# Antibody substitutions against a Verruc_Plancto-restricted protein

The target is a Verruc_Plancto-restricted protein from a Planctomycetota bacterium: MNDALEERLGTLCRRDPRYTRNAYTFVLEALDRTIQRLEAARTTSRHVGGKELLAGIRDFGRERFGPMAKEVFNHWGVLATEDFGQIVFNMISIGLLQRRPQDSIQDFADGYDFERVFERDYRVRVPWEELKS

The starting antibody Fv, with its heavy chain (HC) and light chain (LC) each numbered sequentially, is: VH: DVQLQESGPSLVKPSQTLSLTCSVTGDSITFLEQSWIRKFPGNRLEYMGYVYFTGSTRYNPSLKSRISITRDTSKNQYYLDLNSVTTEDTATYYCANDTPRYWGQGTLVTVSA VL: DIVLTQSPATLSVTPGNSVSLSCRASQSVKESLHWYQQKSHESPRLLIKFANQLVSGIPSRFSGSGSGTDFTLSINSVETEDFGMYFCQQDESRPLTFGGGTKLEIK

Computed backbone of the complex, before any changes:
């Protein structure tokens, strides 16, 4: 398992030098976390769409890297949400992920701005019901 | 090409744990999910669950807490444990990868006193 | 759970004739429906993925159509090696489920 995955990631990096191995492994981990969250929210869907994955990437990126997430992504070659789309479709191209007929790289266009979400987002992490009182 | 082979006992007594091994060899073109499916008498297929490359597992709710799927990456093997079996668990058990696209040969497990 | 209902349960056909097998889902599975063939004493073989995409190495006499809740597997000019069980399977919603199968047998 791990050796075969490592070989596939090497192929991806050789074919598209824009992105590092860490970009691919991060997206795969974010996908797994997104599936876990959708299951906890009582959805039965097995498939994660581009919008759901981008939201998962945002949340996992904040959790793991905090305000440094944009800088970390940029180091991986990821400058905008469209790059995560390209990473997903690169993995589809070698059979590491499967494409549904409705999946489009355009689902990752115009997602969110990294600076706003990771550096300028001042959202208070207080439960919503407390704020309403 | 990917080759999968199930192994384990063909007869298990009620209330015991059914334990099976899947050995994976050959060209490893999909490795994100490794799953178990069973086929009951009468041709009904049931997807039991899978283990993801991160070690995360997802199980069919119908099996509740009776099922455990684990793996040993150094041996290219993954395992099924099904606890507290009854005669209703008599089935042919398959390991599988991908959609699934790659299936093992299947192994018949009979649960009988 | 999404129930997949396959019909007919058994379909008898003379080789050379064409057939269609039906799979109906209890709720929409979009295009996430797949078709398998299983011959006696063999593992299931994936024929069609995502409703209508023929898998590499599968003869072109097999085709699939449909979306949402109603799906069809078609076999043009059935050959003797085509007899066996056919299952549909959905992976749009967990748990993944299979249809009850259609047995294709010689008339």
């Amino acid at each position: 398992m791990n050796d075969a995955l490592e070989e596939r990631l090497g192929t991806l990096c050789r074919r598209d030098p824009r992105y590092t191995r860490n970009a691919y492994t991060f997206v795969l981990e974010a996908l797994d976390r997104t599936i876990q969250r959708l299951e906890a929210a009582r959805t039965t869907s097995r498939h994660v769409g581009g919008k759901e994955l981008l939201a998962g990437i945002r949340d996992f990126g904040r959790e793991r890297f905090g305000p440094m997430a944009k800088e970390v992504f940029n180091h991986w070659g990821v400058l905008a949400t469209e790059d995560f789309g390209q990473i997903v479709f690169n993995m589809i191209s070698i059979g590491l992920l499967q494409r549904r007929p409705q999946d489009s790289i355009q689902d990752f266009a115009d997602g969110y701005d990294f600076e706003r979400v990771f550096e300028r987002d001042y959202r208070v992490r207080v439960p919503w019901e407390e704020l309403k009182s | 090409d990917v080759q999968l082979q199930e192994s384990g006992p063909s007869l298990v007594k009620p209330s015991q744990t059914l334990s099976l091994t899947c050995s994976v060899t050959g060209d490893s073109i999909t490795f994100l999910e490794q799953s178990w499916i069973r086929k009951f008498p009468g041709n009904r297929l049931e997807y039991m669950g899978y283990v993801y490359f991160t070690g995360s597992t997802r199980y069919n709710p119908s099996l509740k807490s009776r099922i455990s799927i684990t793996r040993d990456t150094s041996k290219n093997q993954y395992y099924l444990d099904l606890n507290s079996v009854t005669t209703e668990d008599t089935a042919t058990y398959y390991c599988a990868n991908d959609t699934p696209r790659y299936w093992g040969q299947g192994t018949l497990v009979t649960v009988s006193a | 759970d999404i129930v997949l209902t396959q019909s007919p349960a058994t379909l008898s056909v003379t080789p050379g004739n064409s057939v269609s097998l039906s799979c109906r889902a209890s709720q929409s599975v979009k295009e996430s429906l797949h078709w398998y063939q299983q011959k006696s004493h063999e593992s299931p073989r994936l024929l069609i993925k995502f409703a209508n995409q023929l898998v590499s190495g599968i003869p072109s006499r097999f085709s699939g159509s449909g979306s949402g809740t109603d799906f069809t597997l078609s076999i043009n000019s059935v050959e003797t090696e085509d007899f066996g069980m056919y299952f549909c399977q959905q992976d749009e919603s967990r748990p993944l489920t299979f249809g009850g199968g259609t047995k294709l047998e010689i008339k």

Every structure and every effect on binding described here is predicted by computation, not measured.

## Design 1

Is HC F31L/Q34F/Y52E with LC E92Q a gain, a loss, or a wash? A large predicted loss, so the starting design remains the running best.

Originally, HC F31 lies against target A4, HC Y52 lies against target D32, and LC E92 shares a backbone hydrogen bond with target R46. The variant cannot be placed reliably. A glutamate beside the acidic D32 may be repelled, though any of the substitutions could contribute.

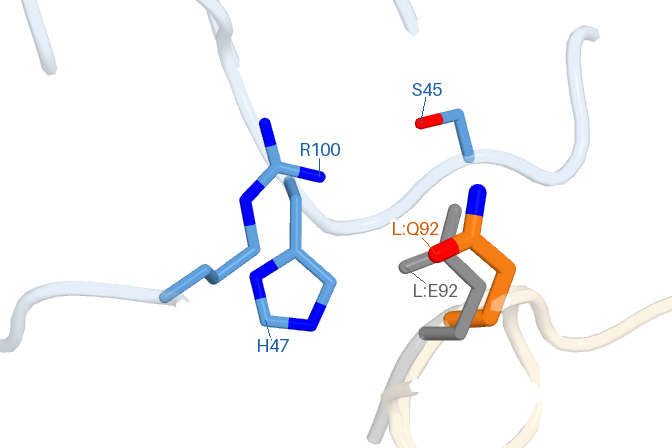
LC E92Q near target S45, H47 and R100, with the old side chain gray, the new one orange and target residues blue. Each close-up shows one of several predicted models, with close polar atoms joined by dashes; the text goes by what most predictions agree on, which may be fewer bonds.

## Design 2

Does HC S56I with LC F50N help or hurt? It hurts predicted binding badly and is dropped.

HC S56, in CDR-H2, hydrogen-bonds to target D32 and Q36, while LC F50, in CDR-L2, covers target R99, R100 and P101. No dependable model of the new complex emerges. Isoleucine lacks the hydroxyl and asparagine lacks the broad ring, so either loss could matter.

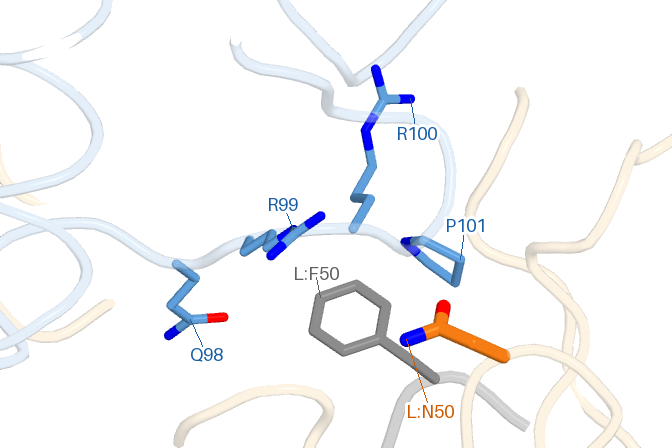
LC F50N beside target Q98, R99, R100 and P101.

## Design 3

Consider HC I29L/T30V. Does it raise, lower, or preserve binding? It roughly preserves predicted binding, and the running best stands.

In CDR-H1, I29 rests against target R8, which leucine only grazes. Its neighbour T30 merely brushes target G95, whereas valine nestles among target A4, L5, R8 and L96. The loosening and tightening may cancel.

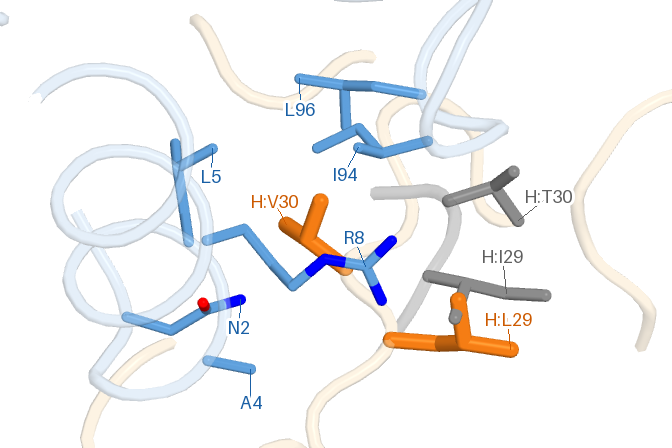
HC I29L/T30V near target A4, L5, R8 and L96, with the old binder overlaid on the new pose.

## Design 4

Would HC F53Y with LC S93A be a step backward? No, the prediction is more like standing still, and neither is kept.

Either ring at HC 53, in CDR-H2, meets target L5 and L28. In CDR-L3, alanine loosens the contact that serine makes with target T44, while HC T30 picks up target L5.

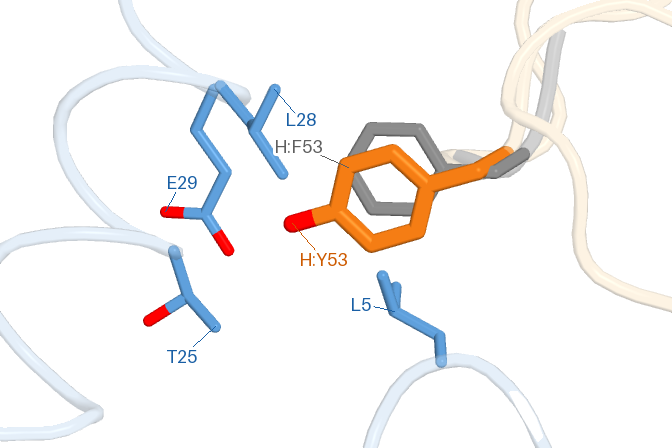
HC F53Y among target L5, T25, L28 and E29.

## Design 5

Is HC Y52R/T54S/S56Y with LC R94F likely to strengthen binding? Yes, it is predicted to, and this becomes the running best.

HC R52 keeps tyrosine's contact with target D32 and adds a salt bridge, while HC R58 lets go of that aspartate. HC S54 retains threonine's contacts with D32 and adds a backbone hydrogen bond. HC Y56 trades serine's hydrogen bonds for a place along target I35, Q36 and E39, hydrogen-bonding to E39.

In CDR-L3, F94 gives up arginine's salt bridge to target E39 and backbone bond to target T44, but removes a positive charge near target R46. Better charge matching may explain the gain, though no substitution is isolated.

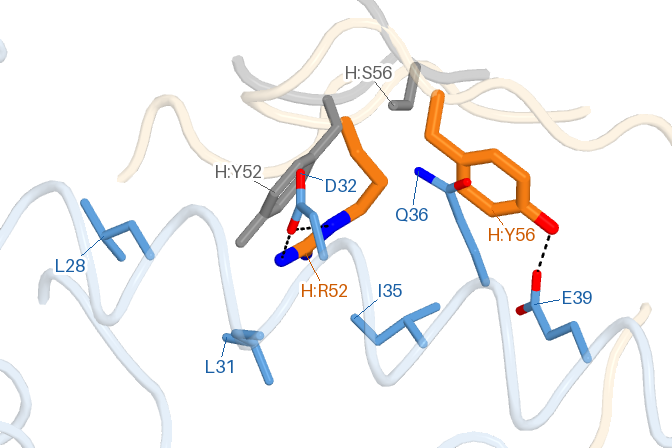
HC Y52R/S56Y along target D32, I35, Q36 and E39.

## Design 6

A quick check on LC E31Q/K49H: gain, loss, or wash? A predicted wash, so neither carries forward.

In CDR-L1, glutamine meets target P101 as glutamate does, suggesting that the charge is dispensable. Histidine loses the hydrogen bond from framework residue LC K49 to target Q98, but HC T99 forms one instead, perhaps compensating.

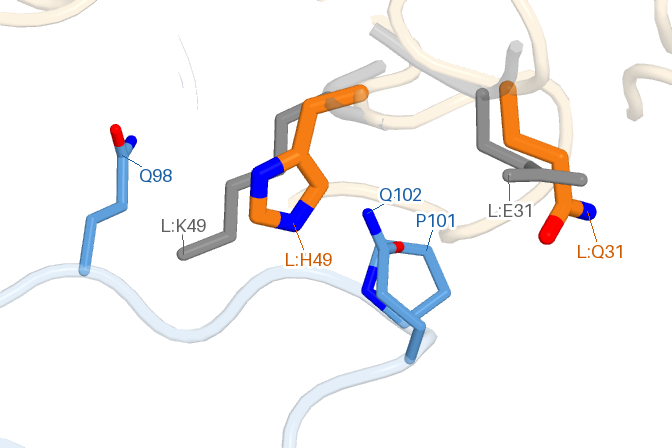
LC E31Q/K49H near target Q98, P101 and Q102.

## Design 7

Does HC F53Y with LC Q53Y/S93T/L96Q help or hurt? Neither, by prediction, and the running best is unchanged.

HC Y53 still meets target L5 and L28, LC T93 keeps serine's hydrogen bond to the target T44 backbone, and LC Q96 stays against target R46. In CDR-L2, Y53 settles onto target P101 as LC E31 leaves it, which looks like an even exchange.

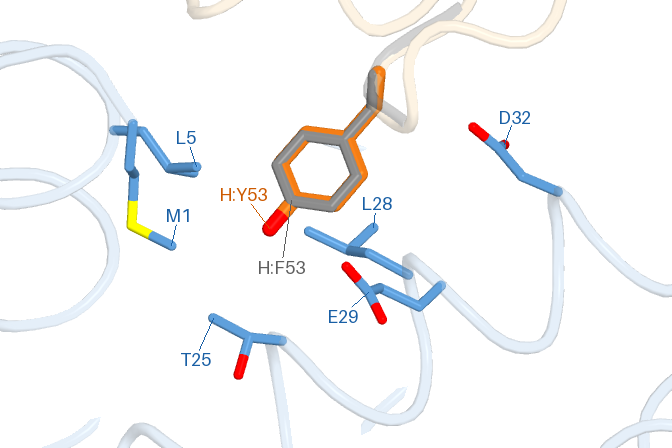
HC F53Y surrounded by target M1, L5, T25, L28, E29 and D32.

## Design 8

Consider HC F31S with LC S93G. Does it raise, lower, or preserve binding? It raises predicted binding and becomes the running best.

Both positions lose contacts: HC 31 leaves target N2 and A4, and LC 93 loses its hydrogen bond to the target T44 backbone. However, HC I29 gains a backbone hydrogen bond to target N2, and HC T30 now touches target A4 and hydrogen-bonds to target R8. Removing the bulky ring may let CDR-H1 settle better, though the glycine could also contribute.

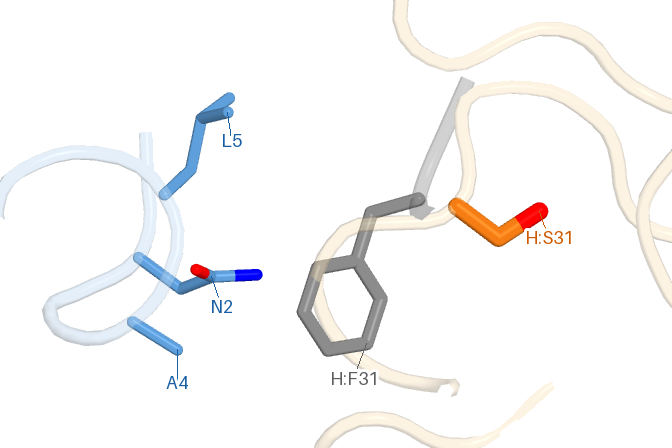
HC F31S near target N2, A4 and L5.

## Design 9

Would HC R58N with LC S32T be a step backward? No, it is a predicted step forward, and both join the running best.

In CDR-H2, asparagine replaces arginine's salt bridge to target E39 with a hydrogen bond. HC Y50 and LC F94 close in on E39 as HC Y56 withdraws, so the shorter side chain may make room for its neighbours. In CDR-L1, threonine leans on target H47, to which serine hydrogen-bonds. Either substitution could be responsible.

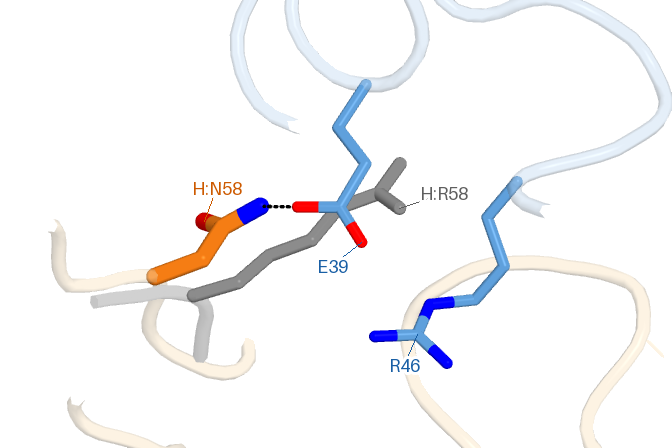
HC R58N beside target E39 and R46.

## Design 10

Is HC Y56S with LC G93Y likely to strengthen binding? Yes, computed binding improves, making this the running best.

LC G93 only skims target R46, whereas tyrosine spreads across target loop residues T43, T44 and S45. HC 56, back to serine, still touches target Q36, and HC T57 gains a backbone hydrogen bond to that glutamine. LC D91 adds a salt bridge to target R100. The ring's broad contact plausibly helps, but it is not tested alone.

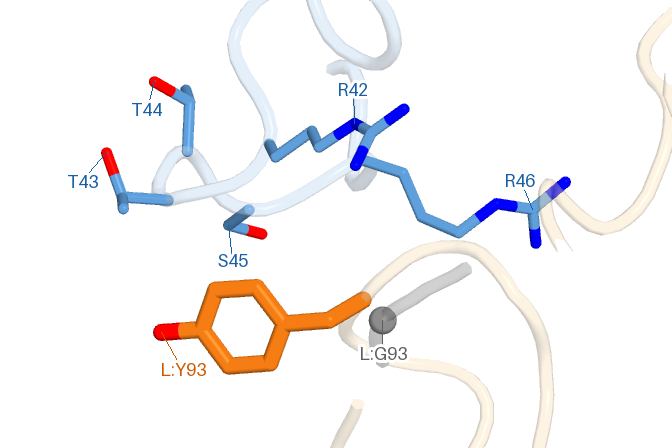
LC G93Y along target R42 through R46.

## Design 11

What about HC S56P/N58T: gain, loss, or wash? A predicted loss, so the running best stays.

Proline shifts the contact at HC 56 from target Q36 to D32, and threonine hardly reaches target E39, losing asparagine's hydrogen bond. That missing bond, or proline's constraint on the CDR-H2 backbone, could explain the decline.

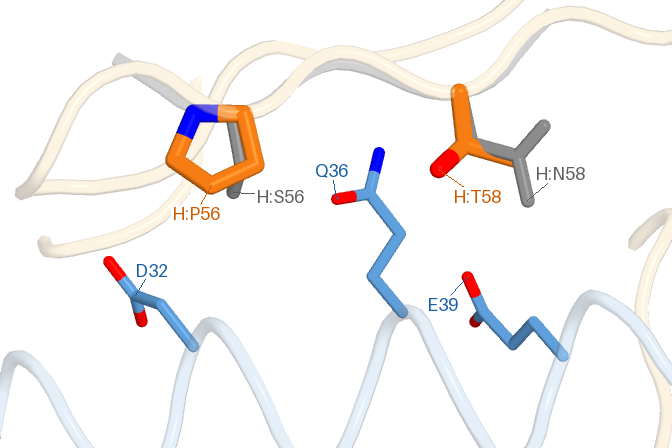
HC S56P/N58T facing target D32, Q36 and E39.

## Design 12

Does HC L32M/R52T help or hurt? It hurts modelled binding severely and is discarded.

In the running best, HC L32 in CDR-H1 sits among target L28, L96 and L97, while HC R52 touches target I35 and salt-bridges target D32. The variant's placement is too uncertain to give contacts. Threonine cannot supply the charge, and flexible methionine may fit the leucine patch less well.

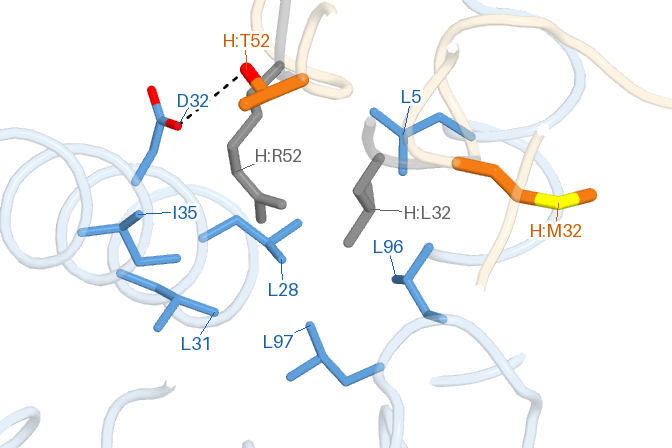
HC L32M/R52T near target L28, D32, I35, L96 and L97.

## Design 13

Consider HC R52F with LC T32S. Does it raise, lower, or preserve binding? It lowers predicted binding sharply and is not kept.

Phenylalanine still touches target D32 but loses the salt bridge and the contact with target I35. CDR-H1 also loses hydrogen bonds to target N2 and R8. LC 32 gives up only a faint contact with target R100, making the missing arginine the likelier cause.

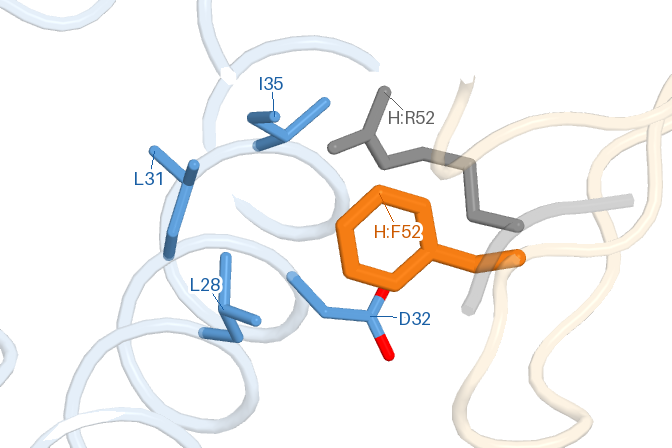
HC R52F beside target L28, L31, D32 and I35.

## Design 14

Would HC R52F/S54T be a step backward? Yes, predicted binding worsens greatly, and the running best holds.

The salt bridge to target D32 disappears again, as do the CDR-H1 bonds to target N2 and R8. HC T54 still hydrogen-bonds to D32 but lacks serine's backbone bond. Every design that removes HC R52 fares much worse, suggesting that its charge and reach matter.

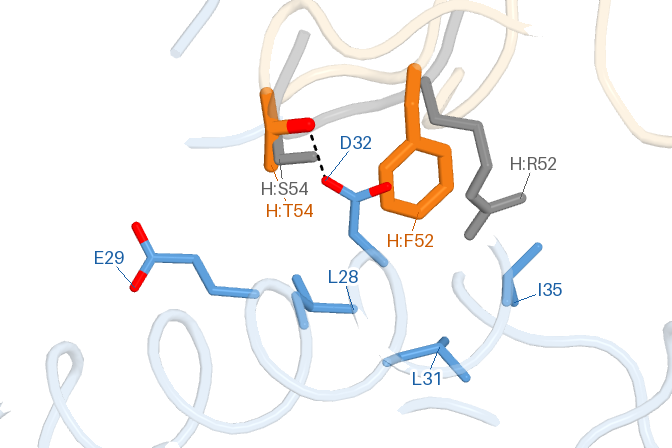
HC R52F/S54T near target L28, E29, L31, D32 and I35.

## Design 15

Is HC Y50Q/F53A likely to strengthen binding? No, it is expected to weaken it greatly and is set aside.

In CDR-H2, Y50 hydrogen-bonds to target Q36 and E39, while F53 lies among target M1, L5, T25, L28 and E29. No trustworthy arrangement is found for the variant. Losing these rings probably leaves much of that surface uncovered, though their effects cannot be separated.

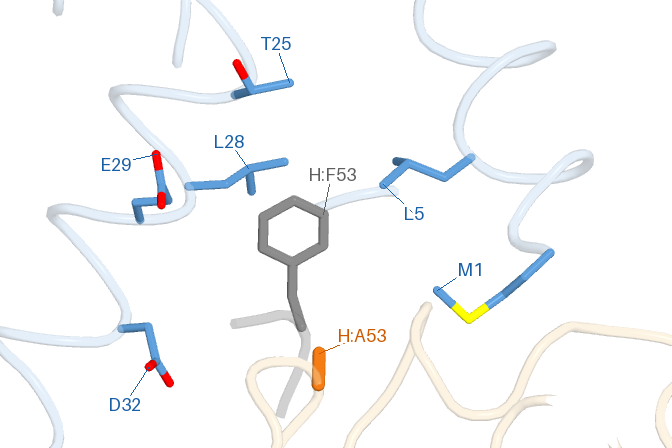
HC F53A among target M1, L5, T25, L28, E29 and D32.

## Which design comes out best?

Design 10 does, with predicted binding far better than the start and a confidently modelled interface. It carries HC F31S/Y52R/T54S/R58N and LC S32T/S93Y/R94F.

Its sequence is: VH: DVQLQESGPSLVKPSQTLSLTCSVTGDSITSLEQSWIRKFPGNRLEYMGYVRFSGSTNYNPSLKSRISITRDTSKNQYYLDLNSVTTEDTATYYCANDTPRYWGQGTLVTVSA VL: DIVLTQSPATLSVTPGNSVSLSCRASQSVKETLHWYQQKSHESPRLLIKFANQLVSGIPSRFSGSGSGTDFTLSINSVETEDFGMYFCQQDEYFPLTFGGGTKLEIK

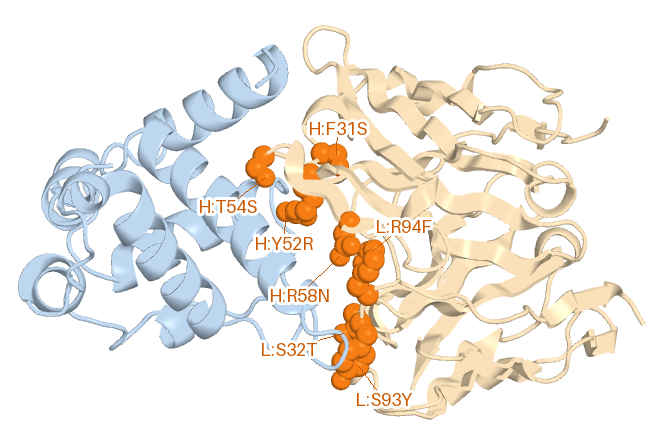
The final complex, with the target pale blue, the binder pale orange and side chains that differ from the start as orange spheres.

## What does this target want from a binder?

Along the target helix bearing D32, Q36 and E39, the predictions favor arginine at HC 52, supported by small polar residues at HC 54, 56 and 58 and tyrosine at HC 50. The target's hydrophobic patch of L5, L28, L96 and L97 suits leucine at HC 32 and an aromatic ring at HC 53, where phenylalanine and tyrosine appear comparable. A small residue at HC 31 may help its neighbours reach target N2 and R8.

On the target's loops, the predictions favor rings at LC 93, against target T43 to S45, and at LC 50, against target R100 and P101. Acidic HC E33 and LC D91 pair with target R46, and the favored residue at nearby LC 94 is uncharged.

The predictions argue against an acidic residue at HC 52 or giving up its arginine, and against stripping the rings from HC 50, HC 53 or LC 50. Isoleucine and proline at HC 56 also appear only in poorer designs. Because the substitutions always come in groups, each preference remains an inference.